Mutating a minibinder against a Ferrimonas acyl-CoA-binding protein

The target, acyl-CoA-binding protein from Ferrimonas: MDQFEVVMERLQQQFERAVMQMRQLPYQVDSATKLRLYGLHQQARFGNNSRTVPAPWQTIEFSKYGAWQDVKGLSAEQAMRHYIELAEAIGRSQVCH

The starting binder, 89 residues long: DKEKKIRRIFREIEDEIEEYYEKALKKVEPDSIAARQLRKSLRLTDEYIKALKKEALKSPDGEVKKIIKKAKKILKEVAKSLKKFPKEI

Modelled complex:
């Protein structure tokens, strides 16, 4: 495994840890931040959103769809790095309480 | 008359939908992705309800009842979804 592959494997592991940490945090995180985490998570795992748009009155599903659309075009690497950065910022904020 | 009654029913549905969205918007950060998605959701839902109203105004009584029932079902879905919105994202 070359050095690029080692760096990418470590990034993947770091991303997976951040995802687990975000599932365990208290609900103090605001809706906009939760939507950003969702969009980045979906982009990192599945790439560009190819789902059918939900009905607009299904407001939670519609908002999640839009959050994934907002990060369309990010590579898996870019989405993972953004996710990790946001998760770390959230972690710093929660420690102060 | 029939036309007045239909317009009153739809005005009430539209006002209730808008009220739910306004309450949800107060709970999210302004100029955020959450606020943007709520405003887009409201605009598109409102457009659909207005289309149902136009259809009802051109329809015989049996069809009017079905169209109003559809609009009320959408109102119930809005209420259910927005009751959950800040907590269930």
């Amino acid at each position: 495994m070359d050095q690029f592959e080692v760096v990418m494997e470590r990034l993947q592991q770091q991303f997976e840890r951040a995802v687990m940490q975000m599932r365990q945090l208290p609900y103090q995180v605001d809706s906009a931040t939760k939507l950003r985490l969702y969009g980045l998570h979906q982009q990192a795992r599945f790439g560009n959103n190819s789902r059918t748009v939900p009905a607009p009155w299904q407001t939670i599903e519609f908002s999640k769809y839009g959050a994934w659309q907002d990060v369309k075009g990010l590579s898996a690497e870019q989405a993972m790095r953004h996710y990790i950065e946001l998760a770390e910022a959230i972690g710093r904020s929660q420690v102060c309480h | 008359d029939k036309e007045k009654k239909i317009r009153r029913i739809f005005r009430e549905i539209e006002d209730e939908i808008e009220e739910y969205y306004e309450k949800a918007l107060k709970k999210v950060e302004p100029d955020s992705i959450a606020a943007r998605q709520l405003r887009k959701s409201l605009r598109l839902t409102d457009e659909y309800i207005k289309a149902l109203k136009k259809e009802a105004l051109k329809s015989p009584d049996g069809e009017v009842k079905k169209i109003i029932k559809k609009a009320k079902k959408i109102l119930k879905e809005v209420a259910k979804s927005l009751k959950k919105f800040p907590k269930e994202i």

The site comprises the target's Pro56–Gln58 loop, helical residues from Thr59 to Asp70, and another helical stretch from Ser31 to Arg36. The binder meets it mainly with its second and third helices. Every structure and binding verdict here comes from computation, not measurement. Mutations are always in the binder, and each mutant is built on and compared with the reference, the best design so far.

Does the binder attach better after V28A, I33A and E77D? No, it is predicted to attach less well. Binder Ile33, in helix 2, rests against target Ala32, Leu35, Ala67 and Asp70, whereas alanine only grazes the first two. Loop position 28 loses a faint contact, and position 77 stays on target Trp57. Lost hydrophobic packing is a plausible cause, though no mutation is isolated.

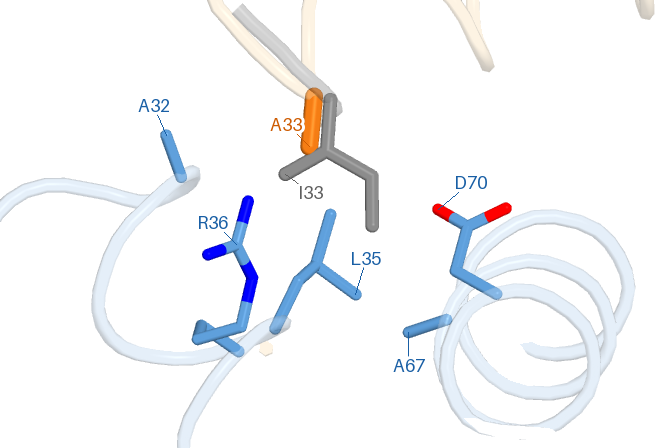
I33A near target Leu35 and Ala67, with the old side chain gray, the new one orange and target residues blue. The close-ups each come from a single predicted structure, whose polar contacts are dashed; only those that persist from model to model count as bonds in the text.

Does the L38N, I89W mutant retain less affinity than the reference? Yes, its computed affinity is lower. The binder's terminal Ile89 lies against target Lys34 and Leu35; the bulkier tryptophan trades Lys34 for Ile60. Position 38 remains marginal. Target Thr59 also loses a hydrogen bond from binder Tyr21 and packing from binder Phe85, which may contribute.

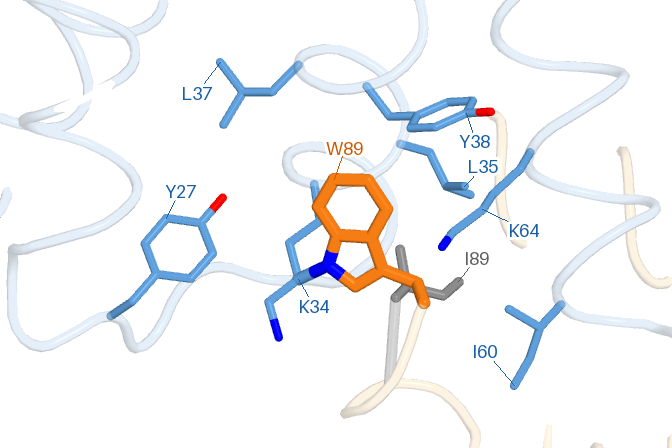
I89W near target Lys34, Leu35 and Ile60.

Which way does affinity move with V28S and S41V? Sharply downward, in the prediction. Binder Ser41, in helix 2, hydrogen-bonds to the backbone of target Pro56. Valine touches target Pro56, Thr59 and Phe62 without that bond, and its branching may crowd them. Binder Ile33 also loses some packing, and position 28 its light touch on target Ser31.

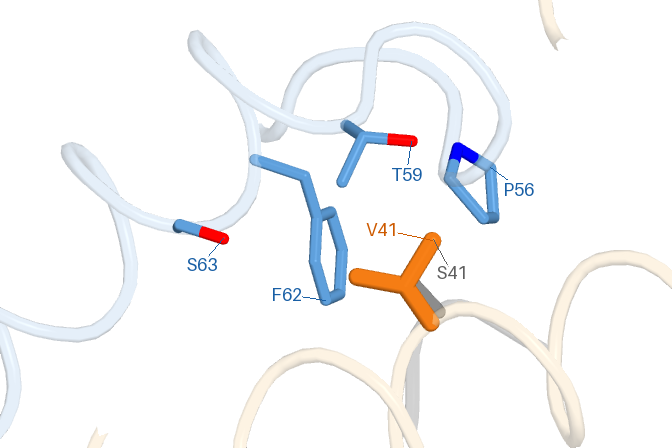
S41V near target Pro56, Thr59 and Phe62.

Which direction does binding take with E77D and I89K? Predicted binding falls. Binder Asp77 still meets target Trp57, but Lys89 finds no lasting partner where isoleucine covered target Lys34 and Leu35. A positive charge probably suits that patch poorly.

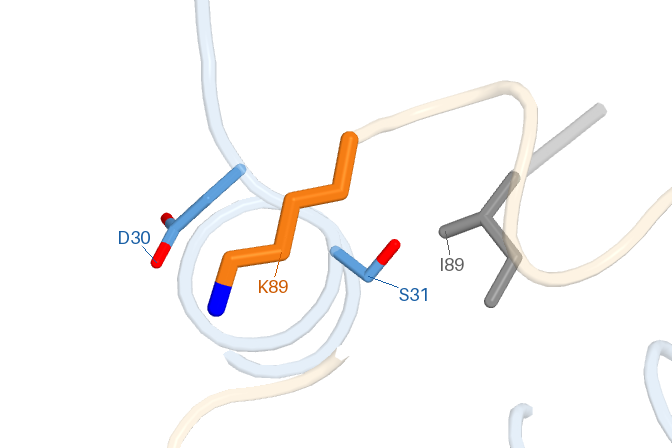
I89K near target Asp30 and Ser31, with the old binder laid onto the new pose.

True or false: the S41K, E77R, P86D mutant binds less tightly than the reference? True, it is predicted to bind far less tightly. It cannot be placed reliably on the target, so no new contacts explain the result. Lysine may be too long for the serine's place beside target Pro56 and Phe62, but either helix 3 mutation could share the blame.

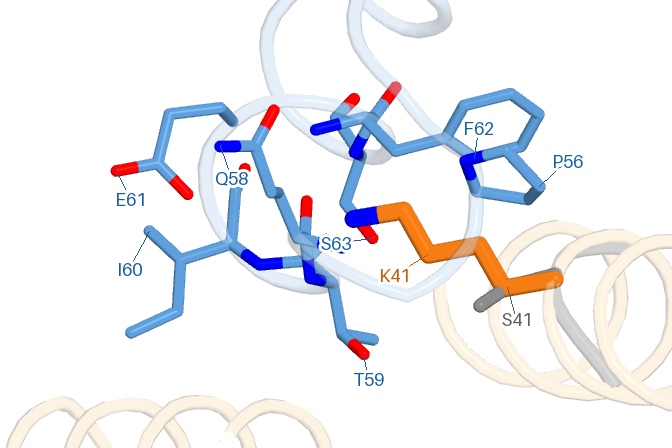
S41K near target Pro56 and Phe62, with the mutant laid onto the reference's pose.

Does the binder attach better after E77T? Yes, it is predicted to, and this mutant becomes the reference. Both side chains lie against target Trp57 from helix 3, and binder Ile89 gains contact with target Ser31. The contacts explain little, but a compact, uncharged residue may suit the indole ring better than a carboxylate.

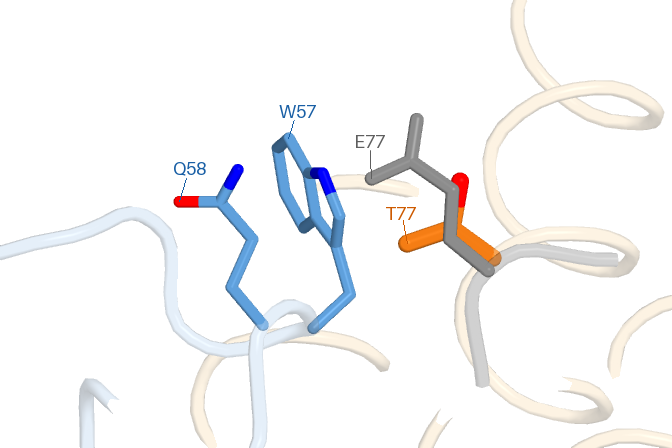
E77T beside target Trp57 and Gln58.

Is less affinity retained after A34M, K40R and K87I? Yes, less is predicted. Binder Met34 adds target Leu35 to alanine's contacts with Ser31 and Ala32, position 40 stays on target Phe62, and position 87 reaches target Ile60. However, target Thr59 loses its backbone hydrogen bond to binder Ser81 and its contact with binder Phe85, perhaps outweighing those gains.

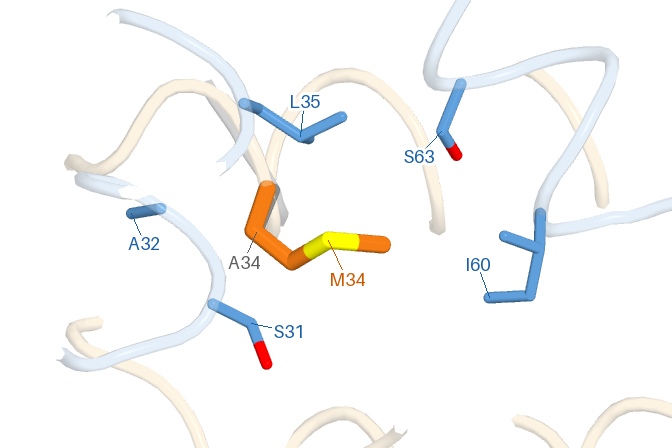
A34M near target Ser31, Ala32 and Leu35.

Where does affinity go with S32D and Q37G? Nowhere much; the prediction stays put, as does the reference. The binder's loop residue Asp32 settles against target Ala32, but near the like charge of target Asp30. Glycine gives up most of binder Gln37's contact with target Ser63 and Gly66, and the salt bridge from binder Arg36 to target Asp70 disappears, all at little net cost.

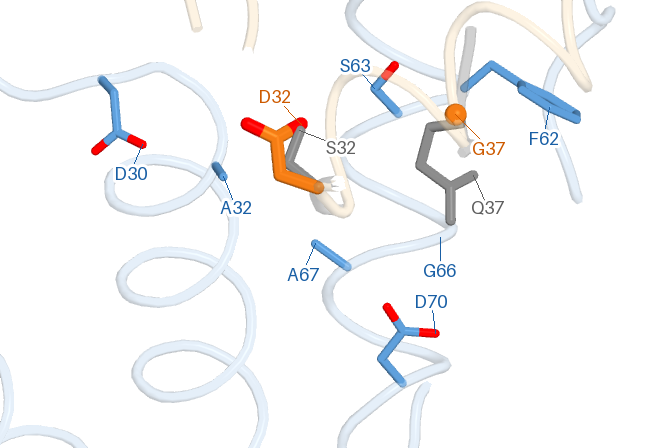
Q37G and S32D with target Asp30, Ala32, Ser63 and Gly66.

Which way does binding move with A34D, Y48F and K84Q? Downward, as modelled. Binder Asp34 adds hydrogen bonds to target Ser31 and the Ala32 backbone, while position 48 keeps target Trp57 and position 84 still skims target Ile60. Binder Phe85 leaves target Thr59. Partly burying a carboxylate may cost more than the new bonds repay.

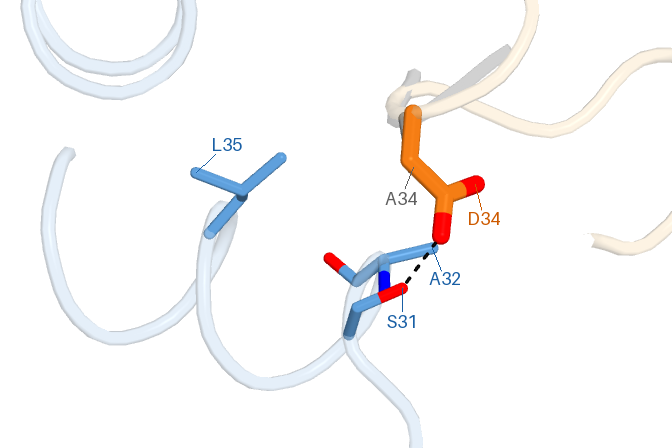
A34D near target Ser31 and Ala32.

True or false: S32D alone makes binding less tight? False; predicted binding is roughly equal, and the reference stands. Closer contact with target Ala32 may offset repulsion from target Asp30. Comparison with the earlier double mutant suggests that binder Gln37 contributes little.

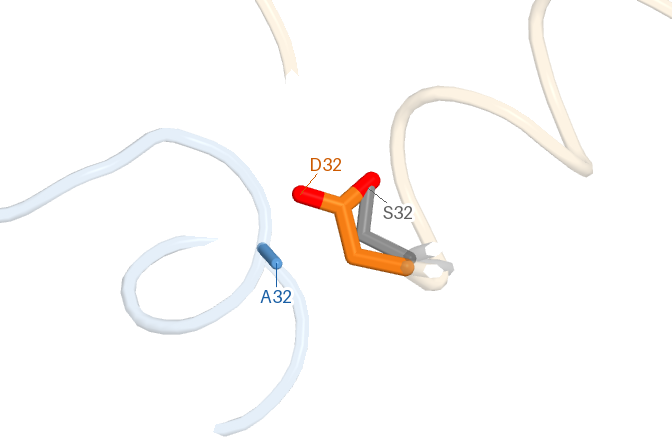
S32D beside target Ala32.

Does the binder attach better after Y21F, I33V and F85G? No, it is expected to attach far less well. Binder Val33 keeps only target Ala67 among isoleucine's partners, and Gly85 loses the ring that covered target Thr59 and Ser63. Position 21, in helix 1, still touches target Thr59. Removing nonpolar bulk in two places probably does the damage.

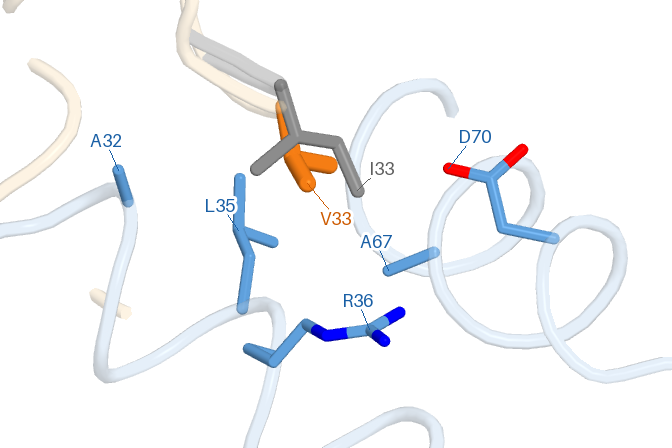
I33V near target Ala32, Leu35, Ala67 and Asp70.

Does the K73D mutant retain less affinity? No, its computed affinity is about the same, and the mutation is not kept. Neither side chain at this helix 3 position holds on to the target, which presumably makes the charge reversal harmless.

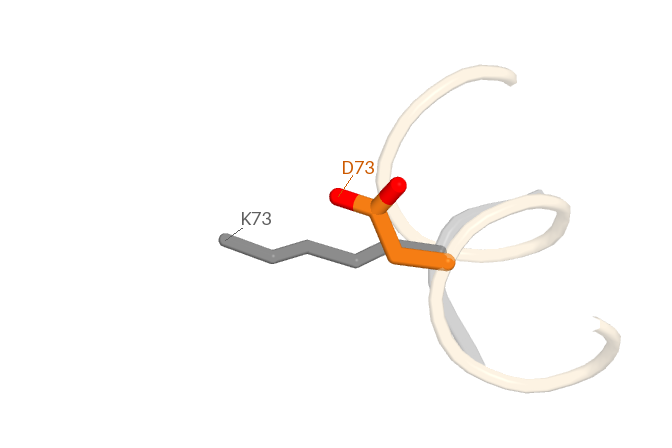
K73D, with no target residue near enough to draw.

Which direction does affinity take with I33L and P86E? Upward, by prediction, and both mutations enter the reference. Binder Leu33 keeps target Leu35 and Ala67, exchanging target Ala32 and Asp70 for target Arg36. Position 86, where proline only brushed target Ser31 and Lys34, now makes a backbone hydrogen bond with that lysine. Either the reshaped packing or the bond could be responsible.

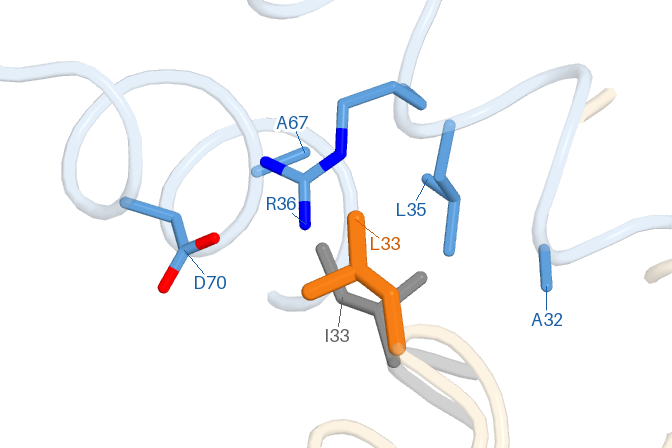
I33L near target Leu35, Arg36 and Ala67.

Where does binding go with V78F? Predicted binding goes down. Binder Val78, in helix 3, sits against target Trp57. Phenylalanine also reaches target Thr59, while binder Tyr21 loses its packing there, suggesting that the larger ring displaces a useful neighbor.

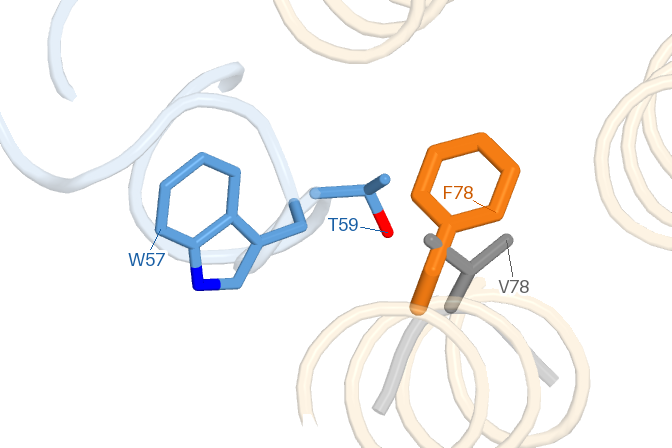
V78F beside target Trp57 and Thr59.

True or false: the L33E, L44Y mutant binds less tightly? True, and the predicted loss is large. Binder Glu33 still touches target Leu35 and Ala67, but brings a negative charge to that nonpolar patch and close to target Asp70, a likely penalty. Binder Tyr44 keeps leucine's contacts with target Pro56 and Phe62, though its bulk may matter, since binder Thr45 loses a hydrogen bond to the target Trp57 backbone.

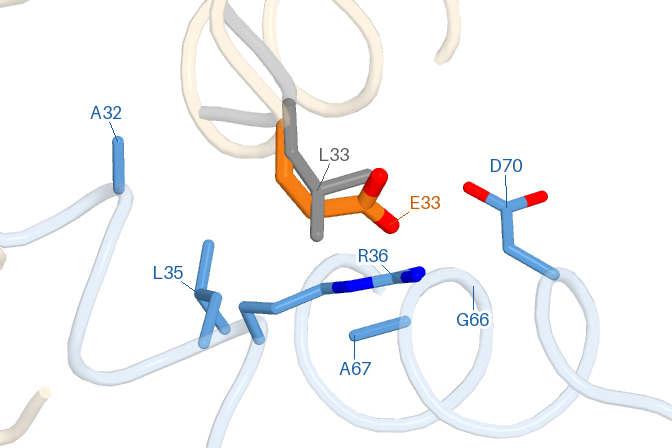
L33E near target Leu35, Ala67 and Asp70.

Does the binder attach better after Q37L, S41A and S81D? Yes, the prediction improves, and all three join the reference. Binder Leu37 adds target Ala67 to glutamine's contacts. Binder Ala41 stays on target Phe62 but gives up the hydrogen bond to the target Pro56 backbone; binder Tyr21 now bonds there and to target Thr59. Binder Asp81 loses serine's bond to the target Thr59 side chain, keeps those to the Thr59 and Ile60 backbone, and nestles against target Gln58 and Ile60. A carboxylate should suit the free backbone NH groups at the start of this target helix, though no mutation can be credited alone.

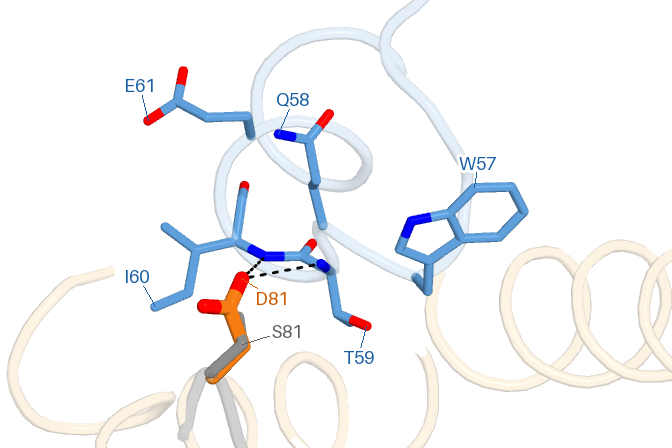
S81D near target Gln58, Thr59 and Ile60.

Does the I89Q mutant retain less affinity? Yes, it is predicted to retain less. Glutamine hydrogen-bonds to target Ser31 but abandons isoleucine's packing across target Ser31, Lys34 and Leu35. Binder Phe85 shifts from target Thr59 and Ser63 to Ser31, and binder Glu86 loses its backbone bond. The isoleucine seems to anchor this end of the binder.

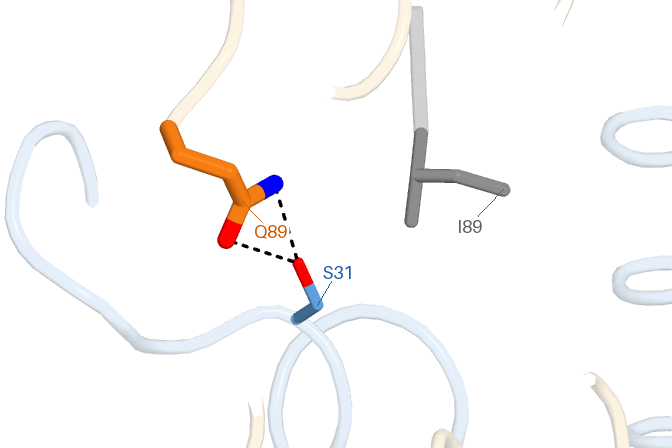
I89Q beside target Ser31, with the old binder laid onto the new pose.

The best design carries I33L, Q37L, S41A, E77T, S81D and P86E, and is predicted to bind far better than the start, with a confidently modelled interface: DKEKKIRRIFREIEDEIEEYYEKALKKVEPDSLAARLLRKALRLTDEYIKALKKEALKSPDGEVKKIIKKAKKILKTVAKDLKKFEKEI

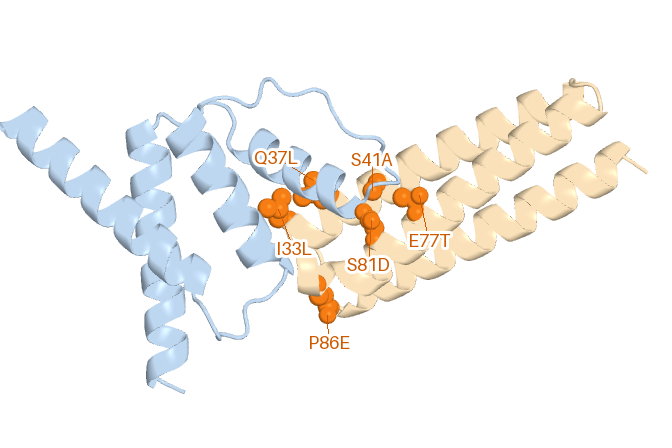
The final complex, with the target pale blue, the binder pale orange and the changed side chains as orange spheres.

The predictions favor a binder that surrounds target Trp57 with uncharged side chains, here binder Thr45, Tyr48, Ile74, Thr77 and Val78, and covers target Phe62 with binder Lys40, Leu44 and a small residue at 41. They favor hydrogen bonds to the target backbone from binder Tyr21 and Asp81, a ring at binder position 85 over target Thr59, and aliphatic residues at binder positions 33, 37 and 89 for the surface around target Leu35 and Ala67.

Single mutations give the firmest predictions for the binder: threonine over glutamate at 77, valine over phenylalanine at 78, and isoleucine over glutamine at 89. With less certainty, combined mutations argue against shrinking or charging position 33, enlarging 34 or 41, removing the ring at 85, or putting lysine or tryptophan at 89.